An alanine near the end of a helix is the landmark of this site, offering a binder both a small surface to pack against and a backbone to hydrogen-bond with. The target is a GAF domain-containing protein from Alphaproteobacteria, and the binder is a 118-residue nanobody. All the structures here are computed predictions, and the outcomes come from assessing their interfaces, with nothing measured.

Target sequence: MTTLTVDLSVLMRAQTQLNQPYSLFQTVQDICEARFGFRFLTVLKNLPGTGNVMRMHSSEPDYPTGALKPMGLTEWGKVVLDGGQSWLGNSREDVLWAFPDAELILSKGCEACACAPVVWAGRCVGVLSLNAARDSYSSEDMTDINLIAQTLAPALI

Starting nanobody: ELQLVESGGGLVQAGGSLTVSCAASGFTFFRYVMHWSRQAPGKERELVATINPSVRADYADTVKGRFTISRDNAKNTLYLQMNSLKPEDTAMYYCARTVVGEHSGYYWGQGTQVTVSG

Structure prediction before any mutation:
Amino acid sequence: MTTLTVDLSVLMRAQTQLNQPYSLFQTVQDICEARFGFRFLTVLKNLPGTGNVMRMHSSEPDYPTGALKPMGLTEWGKVVLDGGQSWLGNSREDVLWAFPDAELILSKGCEACACAPVVWAGRCVGVLSLNAARDSYSSEDMTDINLIAQTLAPALI
Amino acid sequence: ELQLVESGGGLVQAGGSLTVSCAASGFTFFRYVMHWSRQAPGKERELVATINPSVRADYADTVKGRFTISRDNAKNTLYLQMNSLKPEDTAMYYCARTVVGEHSGYYWGQGTQVTVSG
Repeated sequence: MTTLTVDLSVLMRAQTQLNQPYSLFQTVQDICEARFGFRFLTVLKNLPGTGNVMRMHSSEPDYPTGALKPMGLTEWGKVVLDGGQSWLGNSREDVLWAFPDAELILSKGCEACACAPVVWAGRCVGVLSLNAARDSYSSEDMTDINLIAQTLAPALI
Repeated sequence: ELQLVESGGGLVQAGGSLTVSCAASGFTFFRYVMHWSRQAPGKERELVATINPSVRADYADTVKGRFTISRDNAKNTLYLQMNSLKPEDTAMYYCARTVVGEHSGYYWGQGTQVTVSG
């Protein structure tokens, strides 16, 4: 049994617990920390027709839940939100390209970001993002992060 | 039966070097991010360094450039090499692993004391 298979089993069981969606978000956070590490992690919900995403979960107090971000008109938004494609940035330049609020991300020492879309019925319903120091994430990590992200769909639809 | 046992602490002069280690057992060590944290008297426990399964490290700003975290997956052992030690590095040093499953938190070792004089 692979490590990812065990992690996905834990996440499937987490979906059955009370106190949703917070139980699922916390379990995703714990697994991601244990396997990949991060300085902070967020879950965004894509808000159809608005051009905005809403932060549904954050491990970082300076990045509170409930905030709206106008990510839909960005080049990152076209790739991740419209295209349903994962995105992996591993440098300061990548972070600056992706995010209007890059200065706050960079102030936390984060020059890498792994963004996994949560896709339901062909549409990106949200995004799982891990933020860390430069060069923290590989393409192999991204494959696993993408699969973990899909377990969030029930909390984002 | 998960165990994390730190060793190698001691008294060292300011400017000196020291390596602490952590023997891990009861879990598949090579599959986990491991970290060192420290707690000085009267202070909150703070993260010092992390190292992921791909041997990529991250450091607190206060130790970056002076400390090196490493791991030997064949020996299930985590290391922290501390150079250019300062009196403010005096603390109990703990290795840790994130809990996954029924609850959140960390599994901690008992710690090893590092005291920097001078």

Numbering runs sequentially along each chain, with no antibody scheme. The alanine is target Ala34, which pairs its backbone with that of Val33 in the binder's CDR1. CDR3 lies along the same helix, while CDR2 reaches target Arg39 and the loop around Ser136. Each variant changes the binder and is compared with the working design, meaning the best so far.

Ser104→Asn, in CDR3, seems to diminish predicted affinity sharply. The serine hydrogen-bonds to target Asp30 and rests against Gln26. The variant cannot be placed reliably, so its contacts are unknown, but a longer amide may not fit where the hydroxyl does.

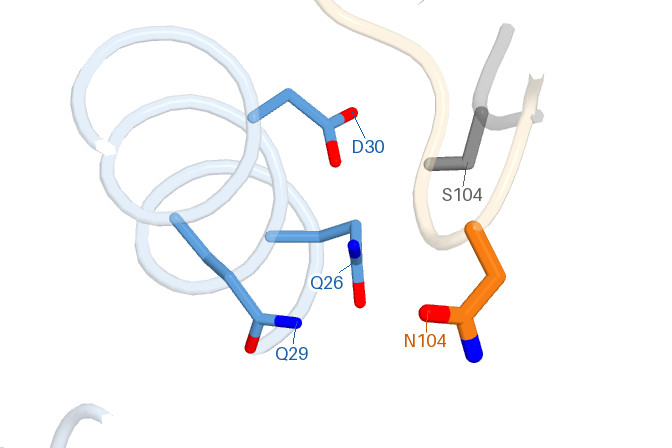
Ser104→Asn overlaid on the earlier pose, with the old side chain in gray, the new one in orange and target Gln26, Gln29 and Asp30 in blue. Each close-up shows one of several predicted models, with close polar atoms joined by dashes; the text follows the consensus of the predictions, so the two can differ.

Relative to the working design, Thr98→Phe in CDR3 is predicted to strongly favor complex formation. Both side chains lie against target Asp30, Glu33 and Ala34, but the ring probably covers that helix face more fully. Contacts shift elsewhere too: binder Arg31, for example, trades its hydrogen bond to target Thr3 for a salt bridge with Glu140 and comes close to Arg35. Phe98 is carried forward.

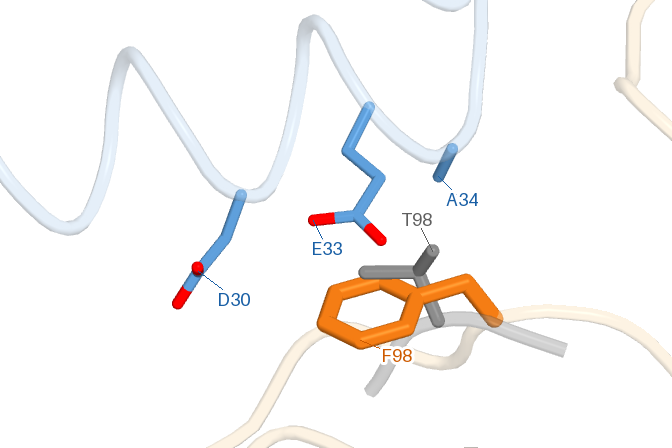
Thr98→Phe beside target Asp30, Glu33 and Ala34.

Once Asn52→Lys is made in CDR2, the binder is expected to grip the target much more loosely. The asparagine hydrogen-bonds to the backbone of target Ser136, and the lysine variant yields no trustworthy complex. Losing that bond or adding positive charge could matter in this background, though the contacts cannot settle it.

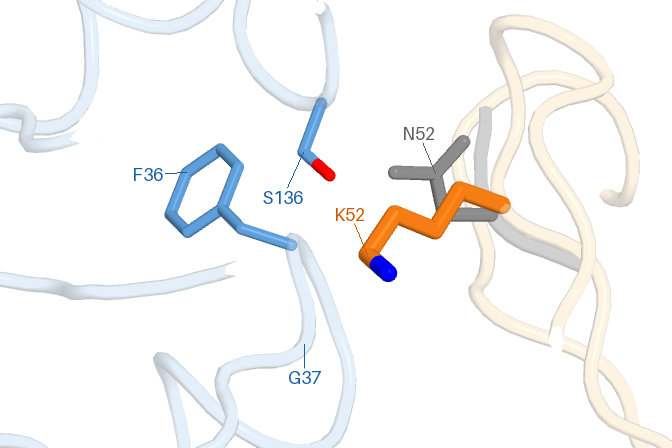
Asn52→Lys overlaid on the earlier pose, near target Phe36, Gly37 and Ser136.

With Tyr32→Ser/Asp58→Lys included, the binder is predicted to underperform the working design badly. Tyr32 in CDR1 packs against target Thr3, Ala34 and Arg35, and Asp58 in CDR2 forms a salt bridge with target Arg39. No dependable pose emerges. Removing the ring and facing an arginine with a lysine are both plausible causes.

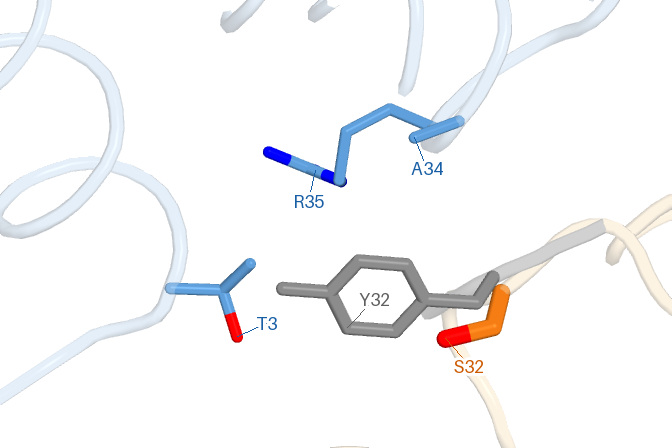
Tyr32→Ser overlaid on the earlier pose, near target Thr3, Ala34 and Arg35.

Ser104→Asn, now alongside Phe98, again seems to cut predicted affinity steeply. Here the serine both touches and hydrogen-bonds to target Asp30, while the asparagine variant has no convincing placement. The same result in both backgrounds suggests a local preference for serine.

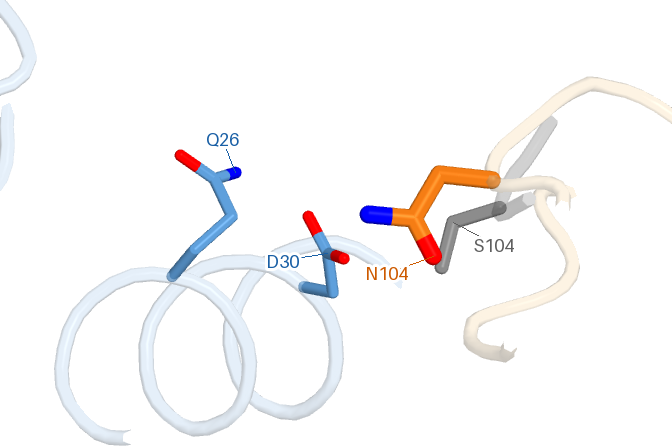
Ser104→Asn overlaid on the earlier pose, near target Gln26 and Asp30.

Compared with the working design, Tyr32→Val is predicted to strongly disfavor complex formation. Its binding geometry is uncertain. Valine is hydrophobic but probably too short to span target Thr3, Ala34 and Arg35 as tyrosine does, which would also fit the earlier serine variant.

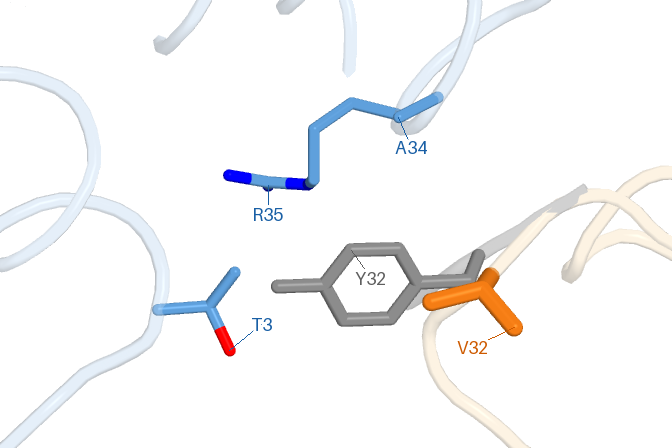
Tyr32→Val beside target Thr3, Ala34 and Arg35.

After Val100→Phe in CDR3, the modelled grip is far looser. Valine sits against target Asp30 and Ile31, and with phenylalanine the binder finds no reliable position. This spot on the helix may lack room for a ring.

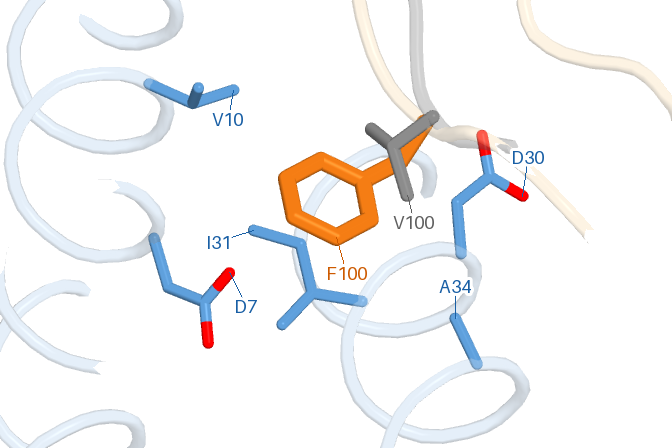
Val100→Phe among target Asp7, Val10, Asp30, Ile31 and Ala34.

With Arg31→Asp in CDR1, the binder is predicted to outbind the working design. Arginine has a salt bridge with target Glu140 but sits near the like charge of target Arg35. Aspartate gives up that bridge, keeps the backbone hydrogen bond to Arg35, and adds packing against Arg35 and a hydrogen bond to Thr3. Relief of repulsion probably contributes, and Asp31 joins the working design.

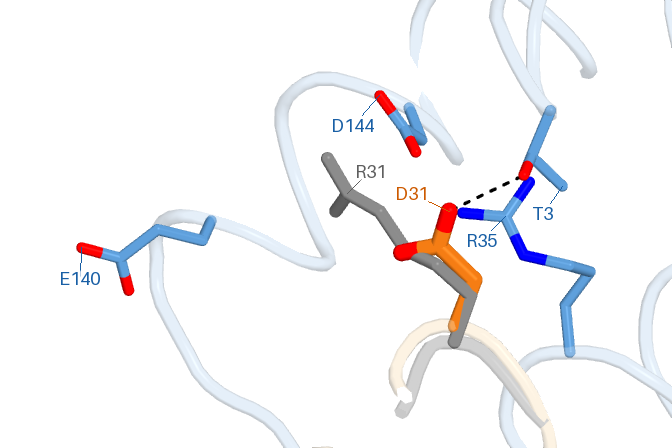
Arg31→Asp with target Thr3, Arg35, Glu140 and Asp144.

Asp58→Ile/Val100→Trp seems to diminish computed affinity greatly. Isoleucine cannot form the salt bridge with target Arg39, and tryptophan is much larger than the valine lying on target Asp30 and Ile31. Crowding would agree with the Phe100 result, but there is no credible pose and neither change is isolated.

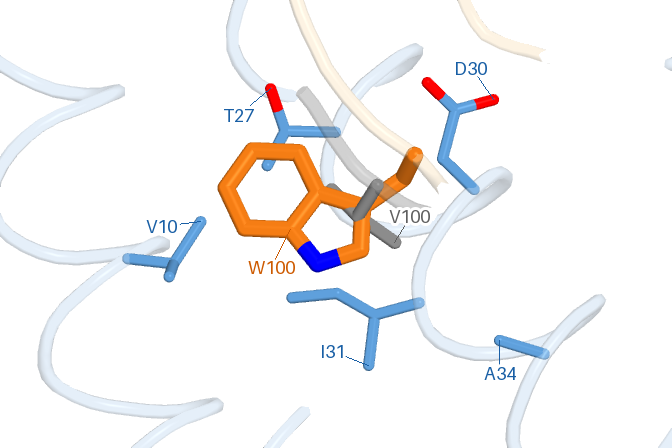
Val100→Trp overlaid on the earlier pose, among target Val10, Thr27, Asp30, Ile31 and Ala34.

Relative to the working design, Asp31→Glu/Asn52→Gln is predicted to disfavor complex formation. Glu31 gains a salt bridge with target Arg35 but stops packing against it and approaches the like charge of Asp144. Gln52 hydrogen-bonds to target Ser136 and the Phe36 backbone, while binder Arg56 loses its packing on Ser136. The new bonds apparently fail to cover the costs, and either change could be responsible.

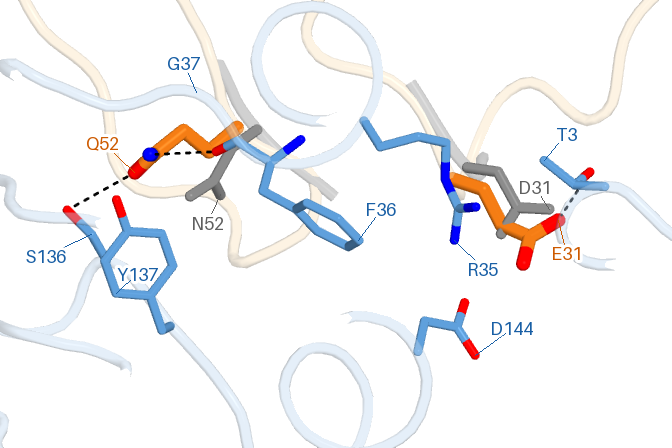
Asp31→Glu/Asn52→Gln with target Thr3, Arg35, Phe36, Ser136 and Asp144.

Once Asn52→Lys is made in the design carrying Asp31, the binder is expected to grip about as tightly as before. Lysine packs against target Gly37 and Ser136 in place of the hydrogen bond to the Ser136 backbone, and binder Asp58 loses its bridge to target Arg39. The earlier Lys52 variant differs only in having Arg31, so a less positive binder may tolerate the lysine better. The working design keeps Asn52.

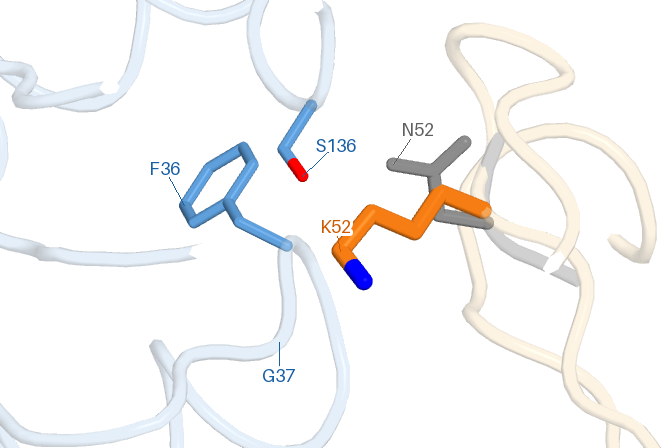
Asn52→Lys beside target Phe36, Gly37 and Ser136.

As long as Asp31→Trp/Val33→Ile is included, predicted binding falls far short of the working design's. Asp31 engages target Thr3 and Arg35, while Val33 pairs with the Ala34 backbone and touches Phe36. Extra bulk at either position might disturb this close approach, though the variant's pose is too uncertain to tell.

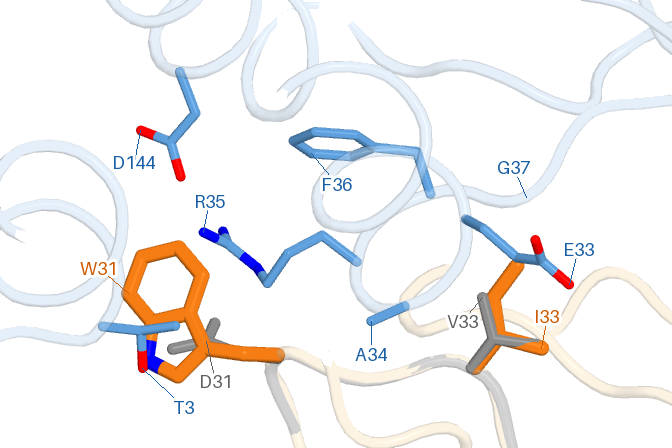
Asp31→Trp/Val33→Ile overlaid on the earlier pose, near target Thr3, Ala34, Arg35 and Phe36.

Asn52→Phe/Arg56→Leu, both in CDR2, seems to weaken predicted affinity severely. The original residues hydrogen-bond to the target backbone at Ser136 and Arg134, respectively. Their replacements only pack, Phe52 on Gly37 and Leu56 on Ser136, which suggests that hydrophobic contact is a poor substitute along this loop.

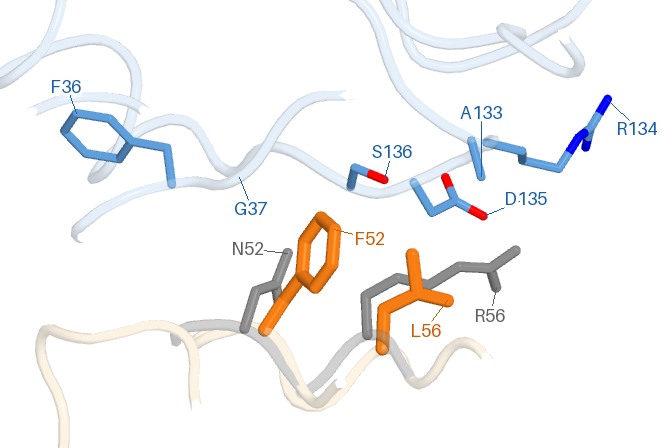
Asn52→Phe/Arg56→Leu with target Gly37, Arg134, Asp135 and Ser136.

Against the working design, Asn52→Trp is computed to disfavor complex formation heavily. Tryptophan loses the bond to target Ser136, although it hydrogen-bonds to the Phe36 backbone and lies against Gly37. Binder Arg56 also ends up near the like charge of target Arg39, so the large ring may force an unfavorable arrangement of CDR2.

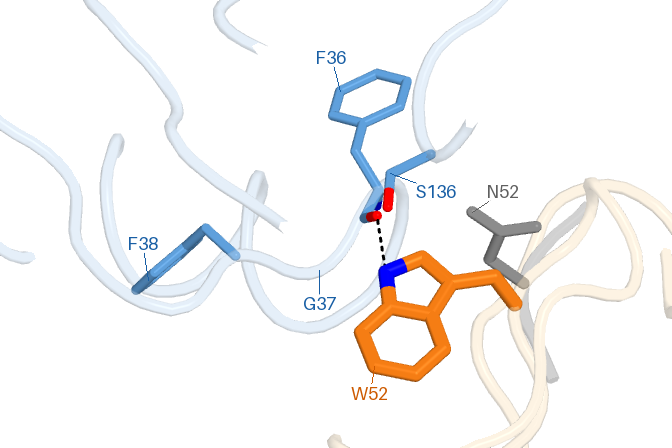
Asn52→Trp beside target Phe36, Gly37, Phe38 and Ser136.

Once Asn52→Lys/Val55→Gly is made in CDR2, the binder is predicted to grip the target more tightly. Lys52 replaces asparagine's hydrogen bond with packing against target Phe36, Gly37 and Ser136. Binder Ser54 gains hydrogen bonds to the backbone of target Asp135 and Ser136, while the Asp58 salt bridge is lost. Position 55 makes no consistent target contact either way, yet Lys52 alone is neutral in this background, so glycine appears to make the difference, perhaps by letting the loop settle closer. Both changes are kept.

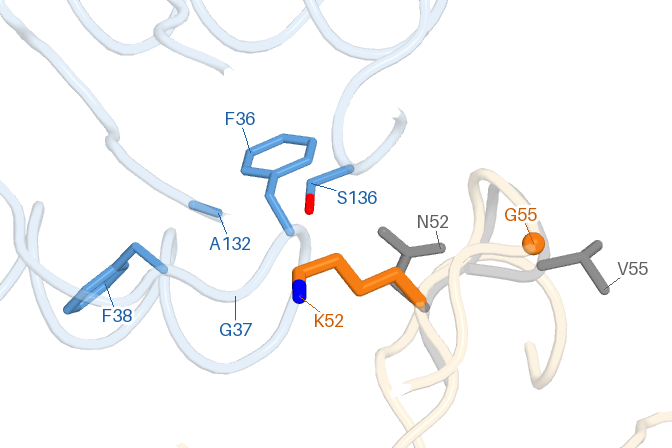
Asn52→Lys/Val55→Gly with target Phe36, Gly37, Phe38, Ala132 and Ser136.

The best design overall carries Arg31→Asp/Asn52→Lys/Val55→Gly/Thr98→Phe. Its interface is modelled with confidence, and its predicted binding is far better than the starting nanobody's.

Final nanobody: ELQLVESGGGLVQAGGSLTVSCAASGFTFFDYVMHWSRQAPGKERELVATIKPSGRADYADTVKGRFTISRDNAKNTLYLQMNSLKPEDTAMYYCARFVVGEHSGYYWGQGTQVTVSG

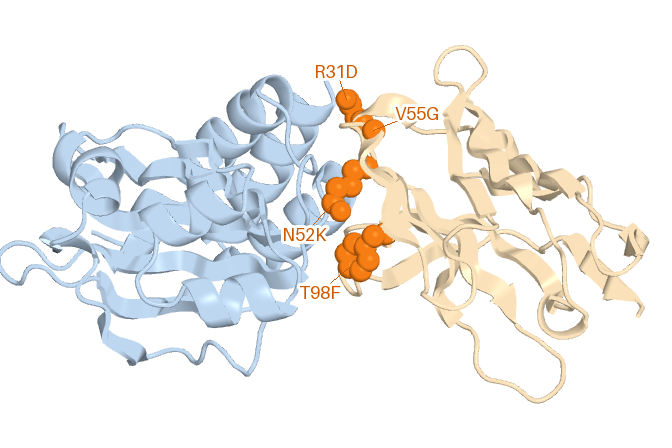
The whole final complex, with the target in pale blue, the binder in pale orange and the side chains that differ from the start as orange spheres.

For this target, the predictions favor a binder that covers the helix from Asp30 to Arg35 with carefully sized side chains. In CDR3, that means an aromatic ring at 98, a compact valine at 100 and a serine at 104 bonding to target Asp30, with Tyr106 bonding to target Glu33. In CDR1, they favor a short acidic residue at 31 beside target Arg35, tyrosine at 32, and Val33 holding the backbone pairing with target Ala34.

CDR2 fares best with Ser54 and Arg56 hydrogen-bonding to the target backbone from Arg134 to Ser136, and with Lys52 accompanied by Gly55. The salt bridge to target Arg39 appears dispensable in that setting. The predictions argue against arginine at 31, a small side chain at 32, aromatic rings at 52 or 100, and asparagine at 104.